Researcher: The target is the RNA-binding protein KhpA: MLKDLVEYIAKSLVDNPDDVVVTEIEGEQTSVIELKVAKEDLGKVIGKQGRTARAMRTLLGAASTKVRKRSVLEILE

The starting nanobody, numbered sequentially along its chain, is: EVQLVESGGGLVQPGGSLRLSCAASGFNFEDSDMSWVRQAPGKGLEWVATIGAKSGKTDYVDSVQGRFTISRDNAKKSLYLQMNSLRAEDTAVYYCARSISIGPGGWLIIDKRGQGTLVTVSS

Here is the predicted structure of the unmutated complex.
């Protein structure tokens, strides 16, 4: 599942893996994955100039089916 | 501290228009892609529109294409959504969001969202 992929990647990047919480929410036109991390780990998930988050997005895009719905990853602290 | 403050919501009749504004502070607005997302009462979050930082390139969910226009003013650090031909299904809390641009067929990443402004479309 994409939720499990996000969780695995996030736990691998952060200093506080036990604080990582991933929730999947389905909307009518949008599917959302919420990724919560410890405040001090936010930068590790986003990366310099968003590089890490963009890499994660690319992996998620390759792993997901192409649908008309927009897929959203919301990164929270 | 990054802040996004939405305004311009209200009650409007079907077929009417509203213009939403979002005041941004605490980050380099001009370098950030920006989006509008919305949440209808009791529903999940839905993406509405995105505008790119450098390209000014816009993208819209199919249900609003041709009716809504996203725009930005980098000097004022402001994001806008012009909503025309409003329908009852457009009723929602609208959120301004800082986003990382998506690739083809890909994901939108949101790392900050404002408190929202309520738009009610009802006769």

Modeller: The structures and binding changes discussed here are computed predictions, not experimental observations.

Researcher: I need a binder at least as good as the starting design. Does S101L/G106N, in CDR3, clear that bar?

Modeller: No, it is predicted to fall short. Originally, S101 has no stable contact with the target, and G106 only grazes the target's R70 and S71. With both mutations, the nanobody cannot be placed reliably, so contacts cannot tell us which is responsible.

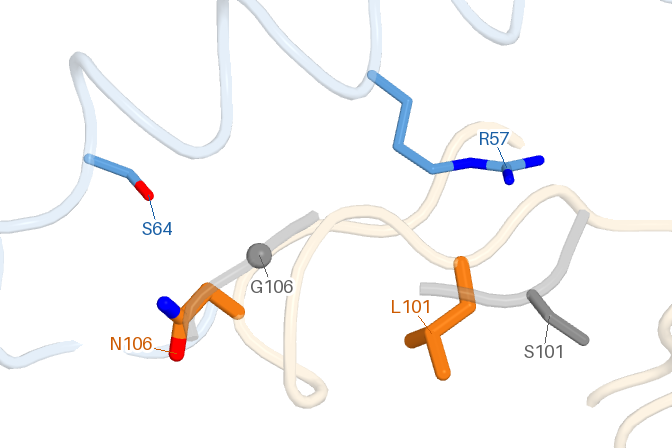
S101L/G106N is shown with target R57 and S64, with old side chains in gray, new ones in orange and target residues in blue. Each close-up shows one of several predicted models, with close polar atoms joined by dashes; only those that persist from model to model count as bonds in the text.

Researcher: In which direction does S101L alone push binding?

Modeller: Downward, in the prediction, and again the binding arrangement is uncertain. Since the serine has no steady contact to lose, the larger, nonpolar leucine may be disturbing the shape of CDR3.

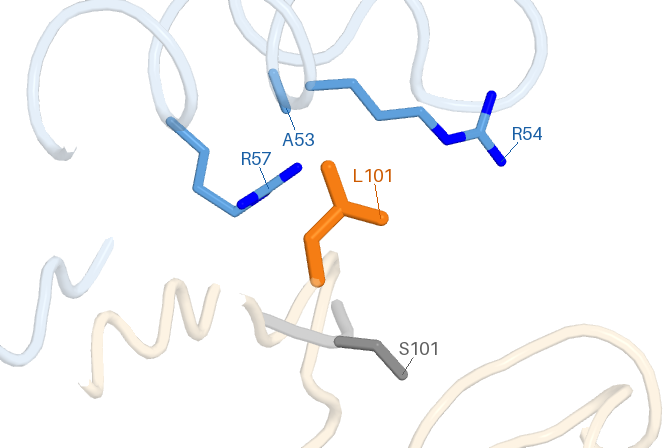
S101L is shown with target A53, R54 and R57.

Researcher: Is binding preserved, improved or reduced following G106N alone?

Modeller: Predicted binding is improved. Where glycine only skimmed the surface, N106 hydrogen-bonds to the backbone of target R68, in a loop, and pairs backbone to backbone with target S71, in a strand. Asparagine adds a polar amide and is less flexible than glycine, which may help settle CDR3 against that strand. This variant becomes the parent, the design that further mutations build on.

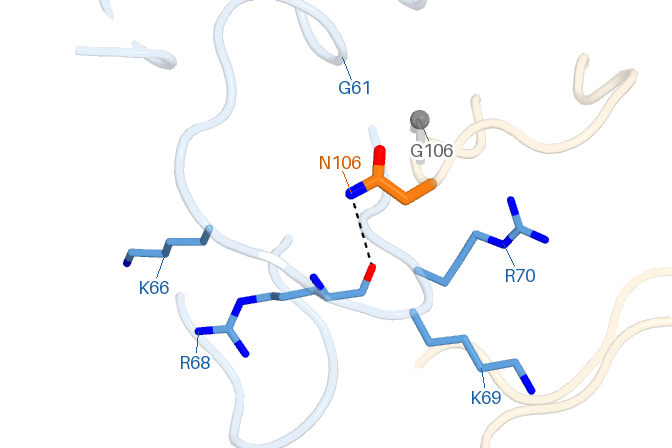
G106N is shown with target G61, K66, R68, K69 and R70.

Researcher: Is the effect of W107L, at the next CDR3 position, positive, negative or null?

Modeller: Strongly positive for predicted affinity. Tryptophan touches target L2, I33, R57, L60 and S71 through L73, and hydrogen-bonds to target S64. Leucine keeps to a smaller patch of target R57, L60 and S71, and its backbone hydrogen-bonds to that arginine. Elsewhere, binder I109 loses target A53, while framework E46 gains contacts along the target's G27 to Q29 loop. A smaller hydrophobic side chain may let the whole nanobody seat better. W107L joins the parent.

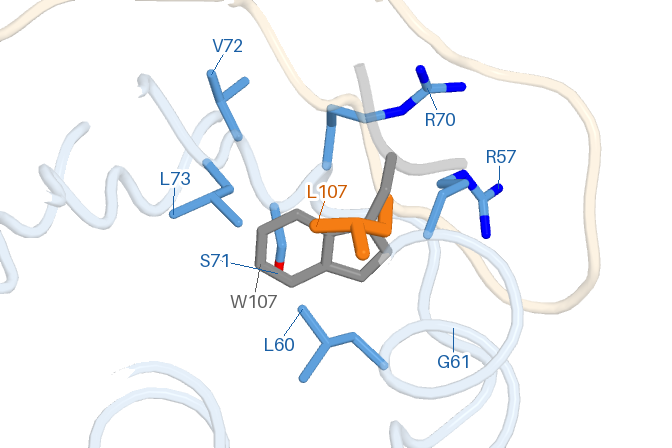
W107L is shown with target R57, L60, G61 and R70 through L73.

Researcher: Does I110K, further along CDR3, reduce affinity?

Modeller: Yes, predicted affinity drops sharply. I110 lies against target V72 and E74 while its backbone pairs with target L73 and I75, as in a beta sheet. With lysine, no dependable complex emerges. A positive charge might look attractive beside target E74, but losing a branched, strand-favoring hydrophobic residue probably costs more. The parent keeps I110.

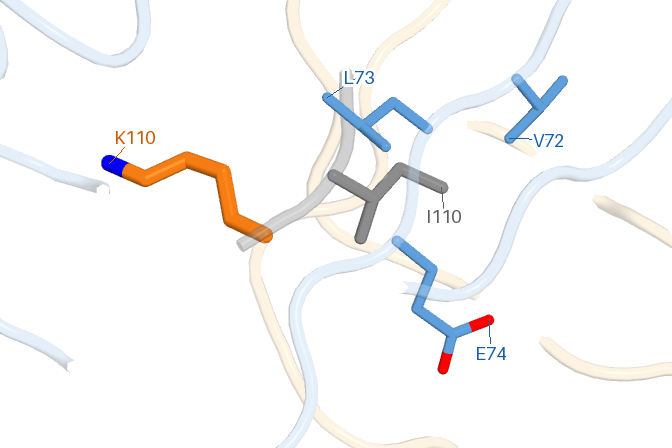
I110K is shown with target V72, L73 and E74.

Researcher: I need at least the parent's binding. Does S101Y deliver that?

Modeller: No, it is predicted to fall far short. In this parent, the S101 backbone hydrogen-bonds to target R57. Tyrosine trades that bond for packing against R57 and G61 on the target helix. Binder N106 gains contacts, but framework K43 loses its salt bridge to target E28, and framework E46 loses part of its hold on the same loop. As with leucine, bulk here seems to disturb the fit, so serine stays.

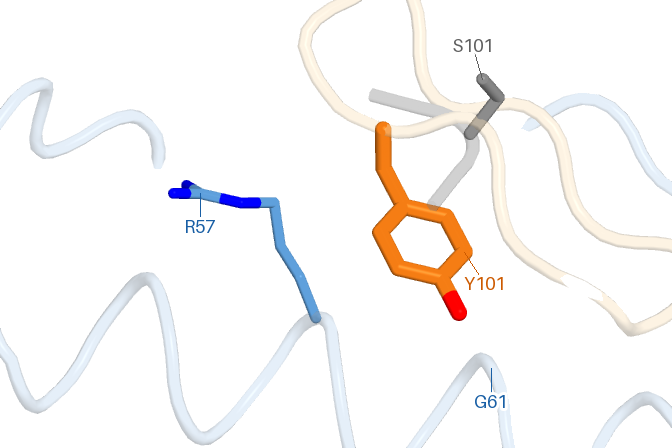
S101Y is shown with target R57 and G61.

Researcher: In which direction does K54Y/I102Q push binding?

Modeller: Upward, according to the model. Binder position 54, in CDR2, has no lasting target contact as either lysine or tyrosine. Position 102, in CDR3, only brushes target R57 before and after. The contacts do not explain the gain, and neither mutation can be credited alone. Both pass into the parent.

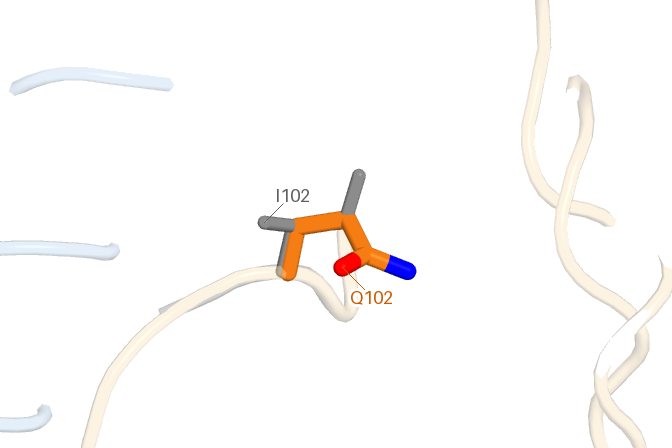
I102Q is shown, with no target residue near enough to draw.

Researcher: Is binding preserved, improved or reduced following L108Y/I109Y in CDR3?

Modeller: Greatly reduced, as modelled. L108 pairs its backbone with target S71 and L73 and rests on target V72. I109 sits between helix and strand, against target M56, R57, L73 and I75. The variant has no reliable placement. Two large rings may crowd this region, though their effects cannot be separated. Neither is kept.

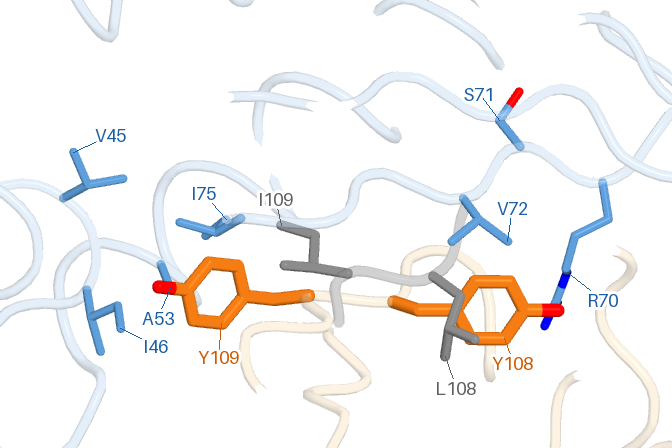
L108Y/I109Y is laid onto the parent's pose, with target V45, I46, A53, R70 through V72 and I75.

Researcher: Is the effect of G103D/D111F, both in CDR3, positive, negative or null?

Modeller: The computed effect is strongly negative. The G103 backbone hydrogen-bonds to target R57, whereas aspartate hardly reaches it. F111 keeps the contact that D111 makes with target I46 and adds target I75. Binder N106 gains a bond to target V67, but binder P104 loses its contacts with target T58, G61 and A62. This suggests a distorted turn, although the trial isolates neither mutation. The parent stands.

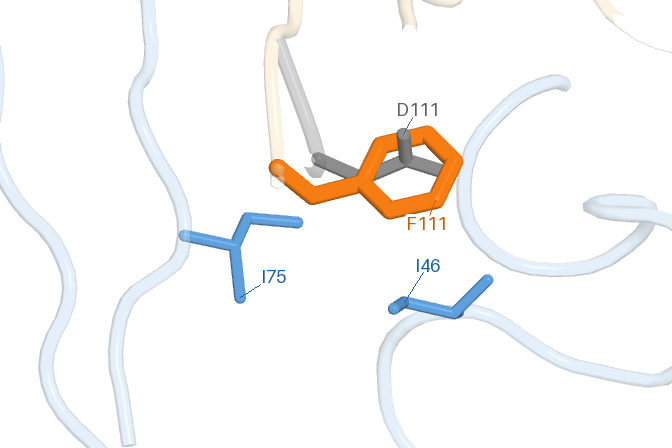
D111F is shown with target I46 and I75.

Researcher: Does G103Y reduce affinity?

Modeller: Yes, affinity is expected to fall steeply. Tyrosine finds no stable contact, and the backbone bonds from binder positions 101 and 103 to target R57 both disappear, as does the salt bridge from framework K43. New contacts from binder Q102 and N106 do not compensate. Glycine, which stays, may allow a backbone shape that larger residues adopt poorly.

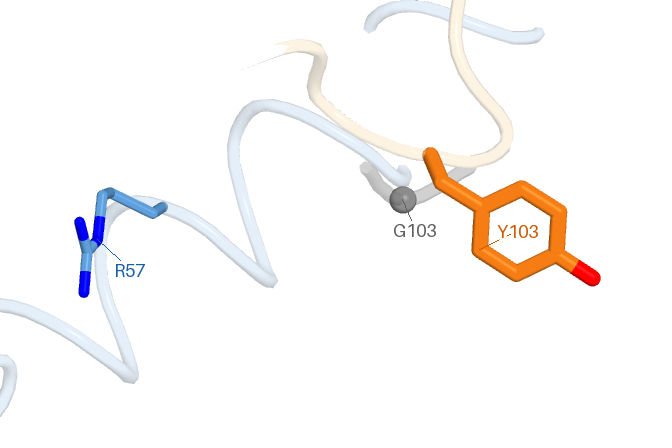
G103Y is shown with target R57.

Researcher: With the parent as the bar, does I110Y clear it?

Modeller: No, its predicted binding is far weaker. The parent's strand pairing and contacts with target V72 and E74 give way to an uncertain complex. Both lysine and tyrosine fare poorly here, suggesting that the site prefers isoleucine's compact, nonpolar shape. I110 is retained.

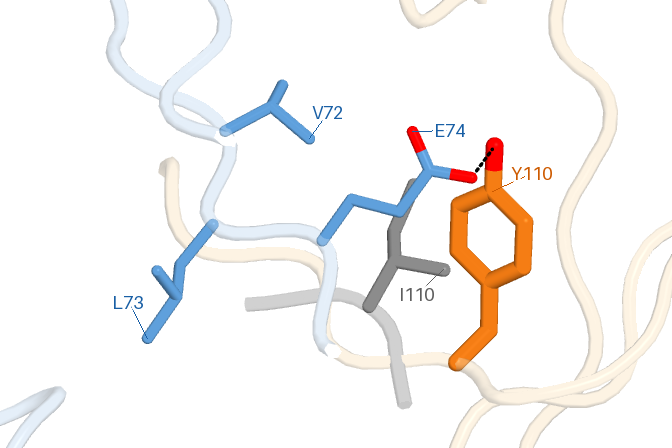
I110Y is shown with target V72, L73 and E74.

Researcher: Which way does P104G, in CDR3, push binding?

Modeller: Far downward, in the prediction. Proline nestles against T58, G61 and A62 on the target helix. Glycine keeps the backbone bond to target R57 but loses that packing. Binder G105 also loses its bond to target R57, and binder N106 exchanges bonds to target R68 and R70 for bonding to target V67. Proline probably supplies both a contact surface and rigidity, and it remains in the parent.

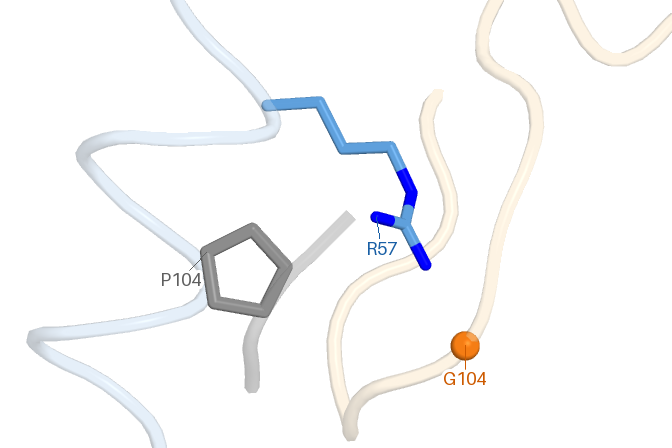
P104G is shown with target R57, with the parent laid onto the variant's pose.

Researcher: Is binding preserved, improved or reduced following L107D/I109L?

Modeller: Predicted binding is much reduced, with no trustworthy bound structure. In the parent, L107 touches target R57, L60, G61 and S71, and I109 fits between helix and strand. Aspartate would put a charge against a partly nonpolar patch, while leucine changes the branching at 109. Either could contribute, and neither is carried forward.

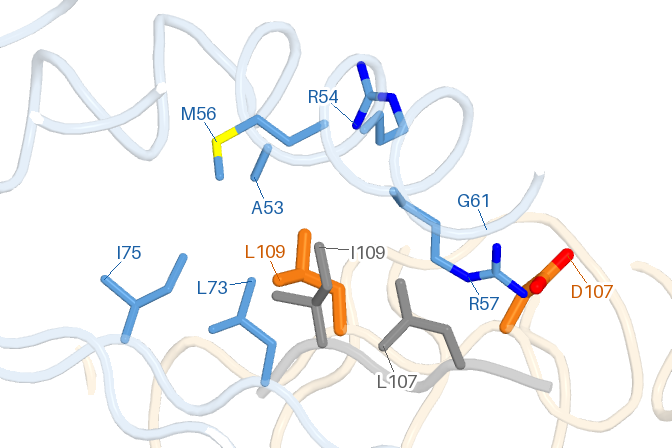
L107D/I109L is laid onto the parent's pose, with target residues including M56, R57, G61, L73 and I75.

Researcher: Is the effect of S101L/P104G on affinity positive, negative or null?

Modeller: Strongly negative, as computed. Both positions lose their backbone bonds to target R57, and the proline's helix packing goes too. Binder Q102 and N106 pick up contacts, but framework E46 loses bonds to target E28 and Q29. Each mutation is unfavorable alone, and combining them brings no rescue. The parent is unchanged.

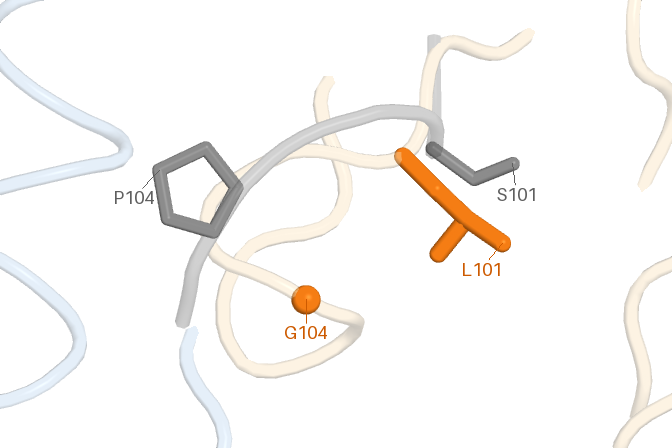
S101L/P104G is shown with the parent laid onto the variant's pose and no target residue near enough to draw.

Researcher: Does G105Y/I110Y, in CDR3, reduce affinity?

Modeller: Yes, modelled affinity decreases greatly. In the parent, the G105 backbone bonds to target R57 and I110 pairs with the target strand, but the variant cannot be positioned with confidence. I110Y alone already causes a large predicted loss, so this says little about G105Y. Both are left out.

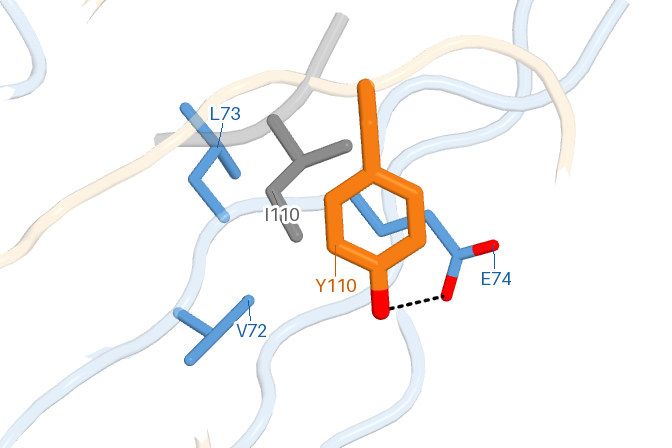
I110Y is shown with target V72, L73 and E74.

Researcher: I need a binder at least as good as the parent. Does T50A, in CDR2, clear that bar?

Modeller: Yes, it is predicted to roughly match it. Threonine only grazes target R70, and alanine has no steady contact. Binder Y60 and V61 gain contacts with target R70, while framework E46 gives up bonds to the backbone of target E28 through T30 and forms a new bond to target Q29. These shifts may offset each other. Without a gain, the parent keeps T50.

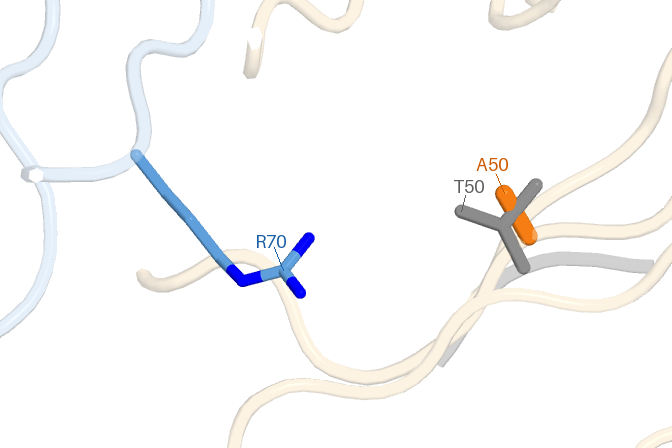
T50A is shown with target R70.

Researcher: Which design comes out best overall?

Modeller: The one carrying K54Y/I102Q/G106N/W107L. It has a confidently modelled interface and is predicted to bind far better than the start. Its sequence is: EVQLVESGGGLVQPGGSLRLSCAASGFNFEDSDMSWVRQAPGKGLEWVATIGAYSGKTDYVDSVQGRFTISRDNAKKSLYLQMNSLRAEDTAVYYCARSISQGPGNLLIIDKRGQGTLVTVSS

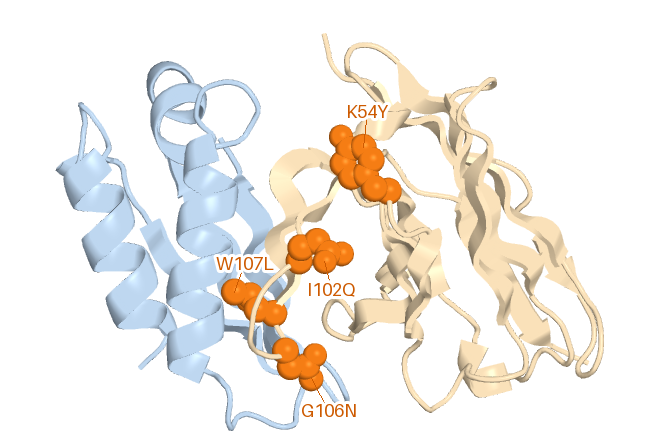
The final complex is shown with the target in pale blue, the binder in pale orange and the side chains that differ from the start as orange spheres.

Researcher: What does this target want from a binder?

Modeller: The predictions favor a CDR3 that pairs with the target's S71 to I75 strand through the backbones of N106, L108 and I110. Polar asparagine suits 106, where it also bonds to target R68 and R70. Aliphatic side chains suit 107 through 110, with leucine much preferred over tryptophan at 107. Just before that stretch, they favor small S101, flexible G103 and rigid P104 in a turn whose backbone bonds to target R57, with the proline against the helix. Framework K43 and E46 hold the target's G27 to T30 loop, and framework R113 forms a salt bridge with target E74, though no trial varies them. Binder Y54 and Q102 are favored as a pair, for unclear reasons.

The predictions argue against bulk at binder positions 101 and 103, glycine at 104, and lysine or tyrosine at 110. They also disfavor L108Y/I109Y, L107D/I109L and G103D/D111F, each known only in combination.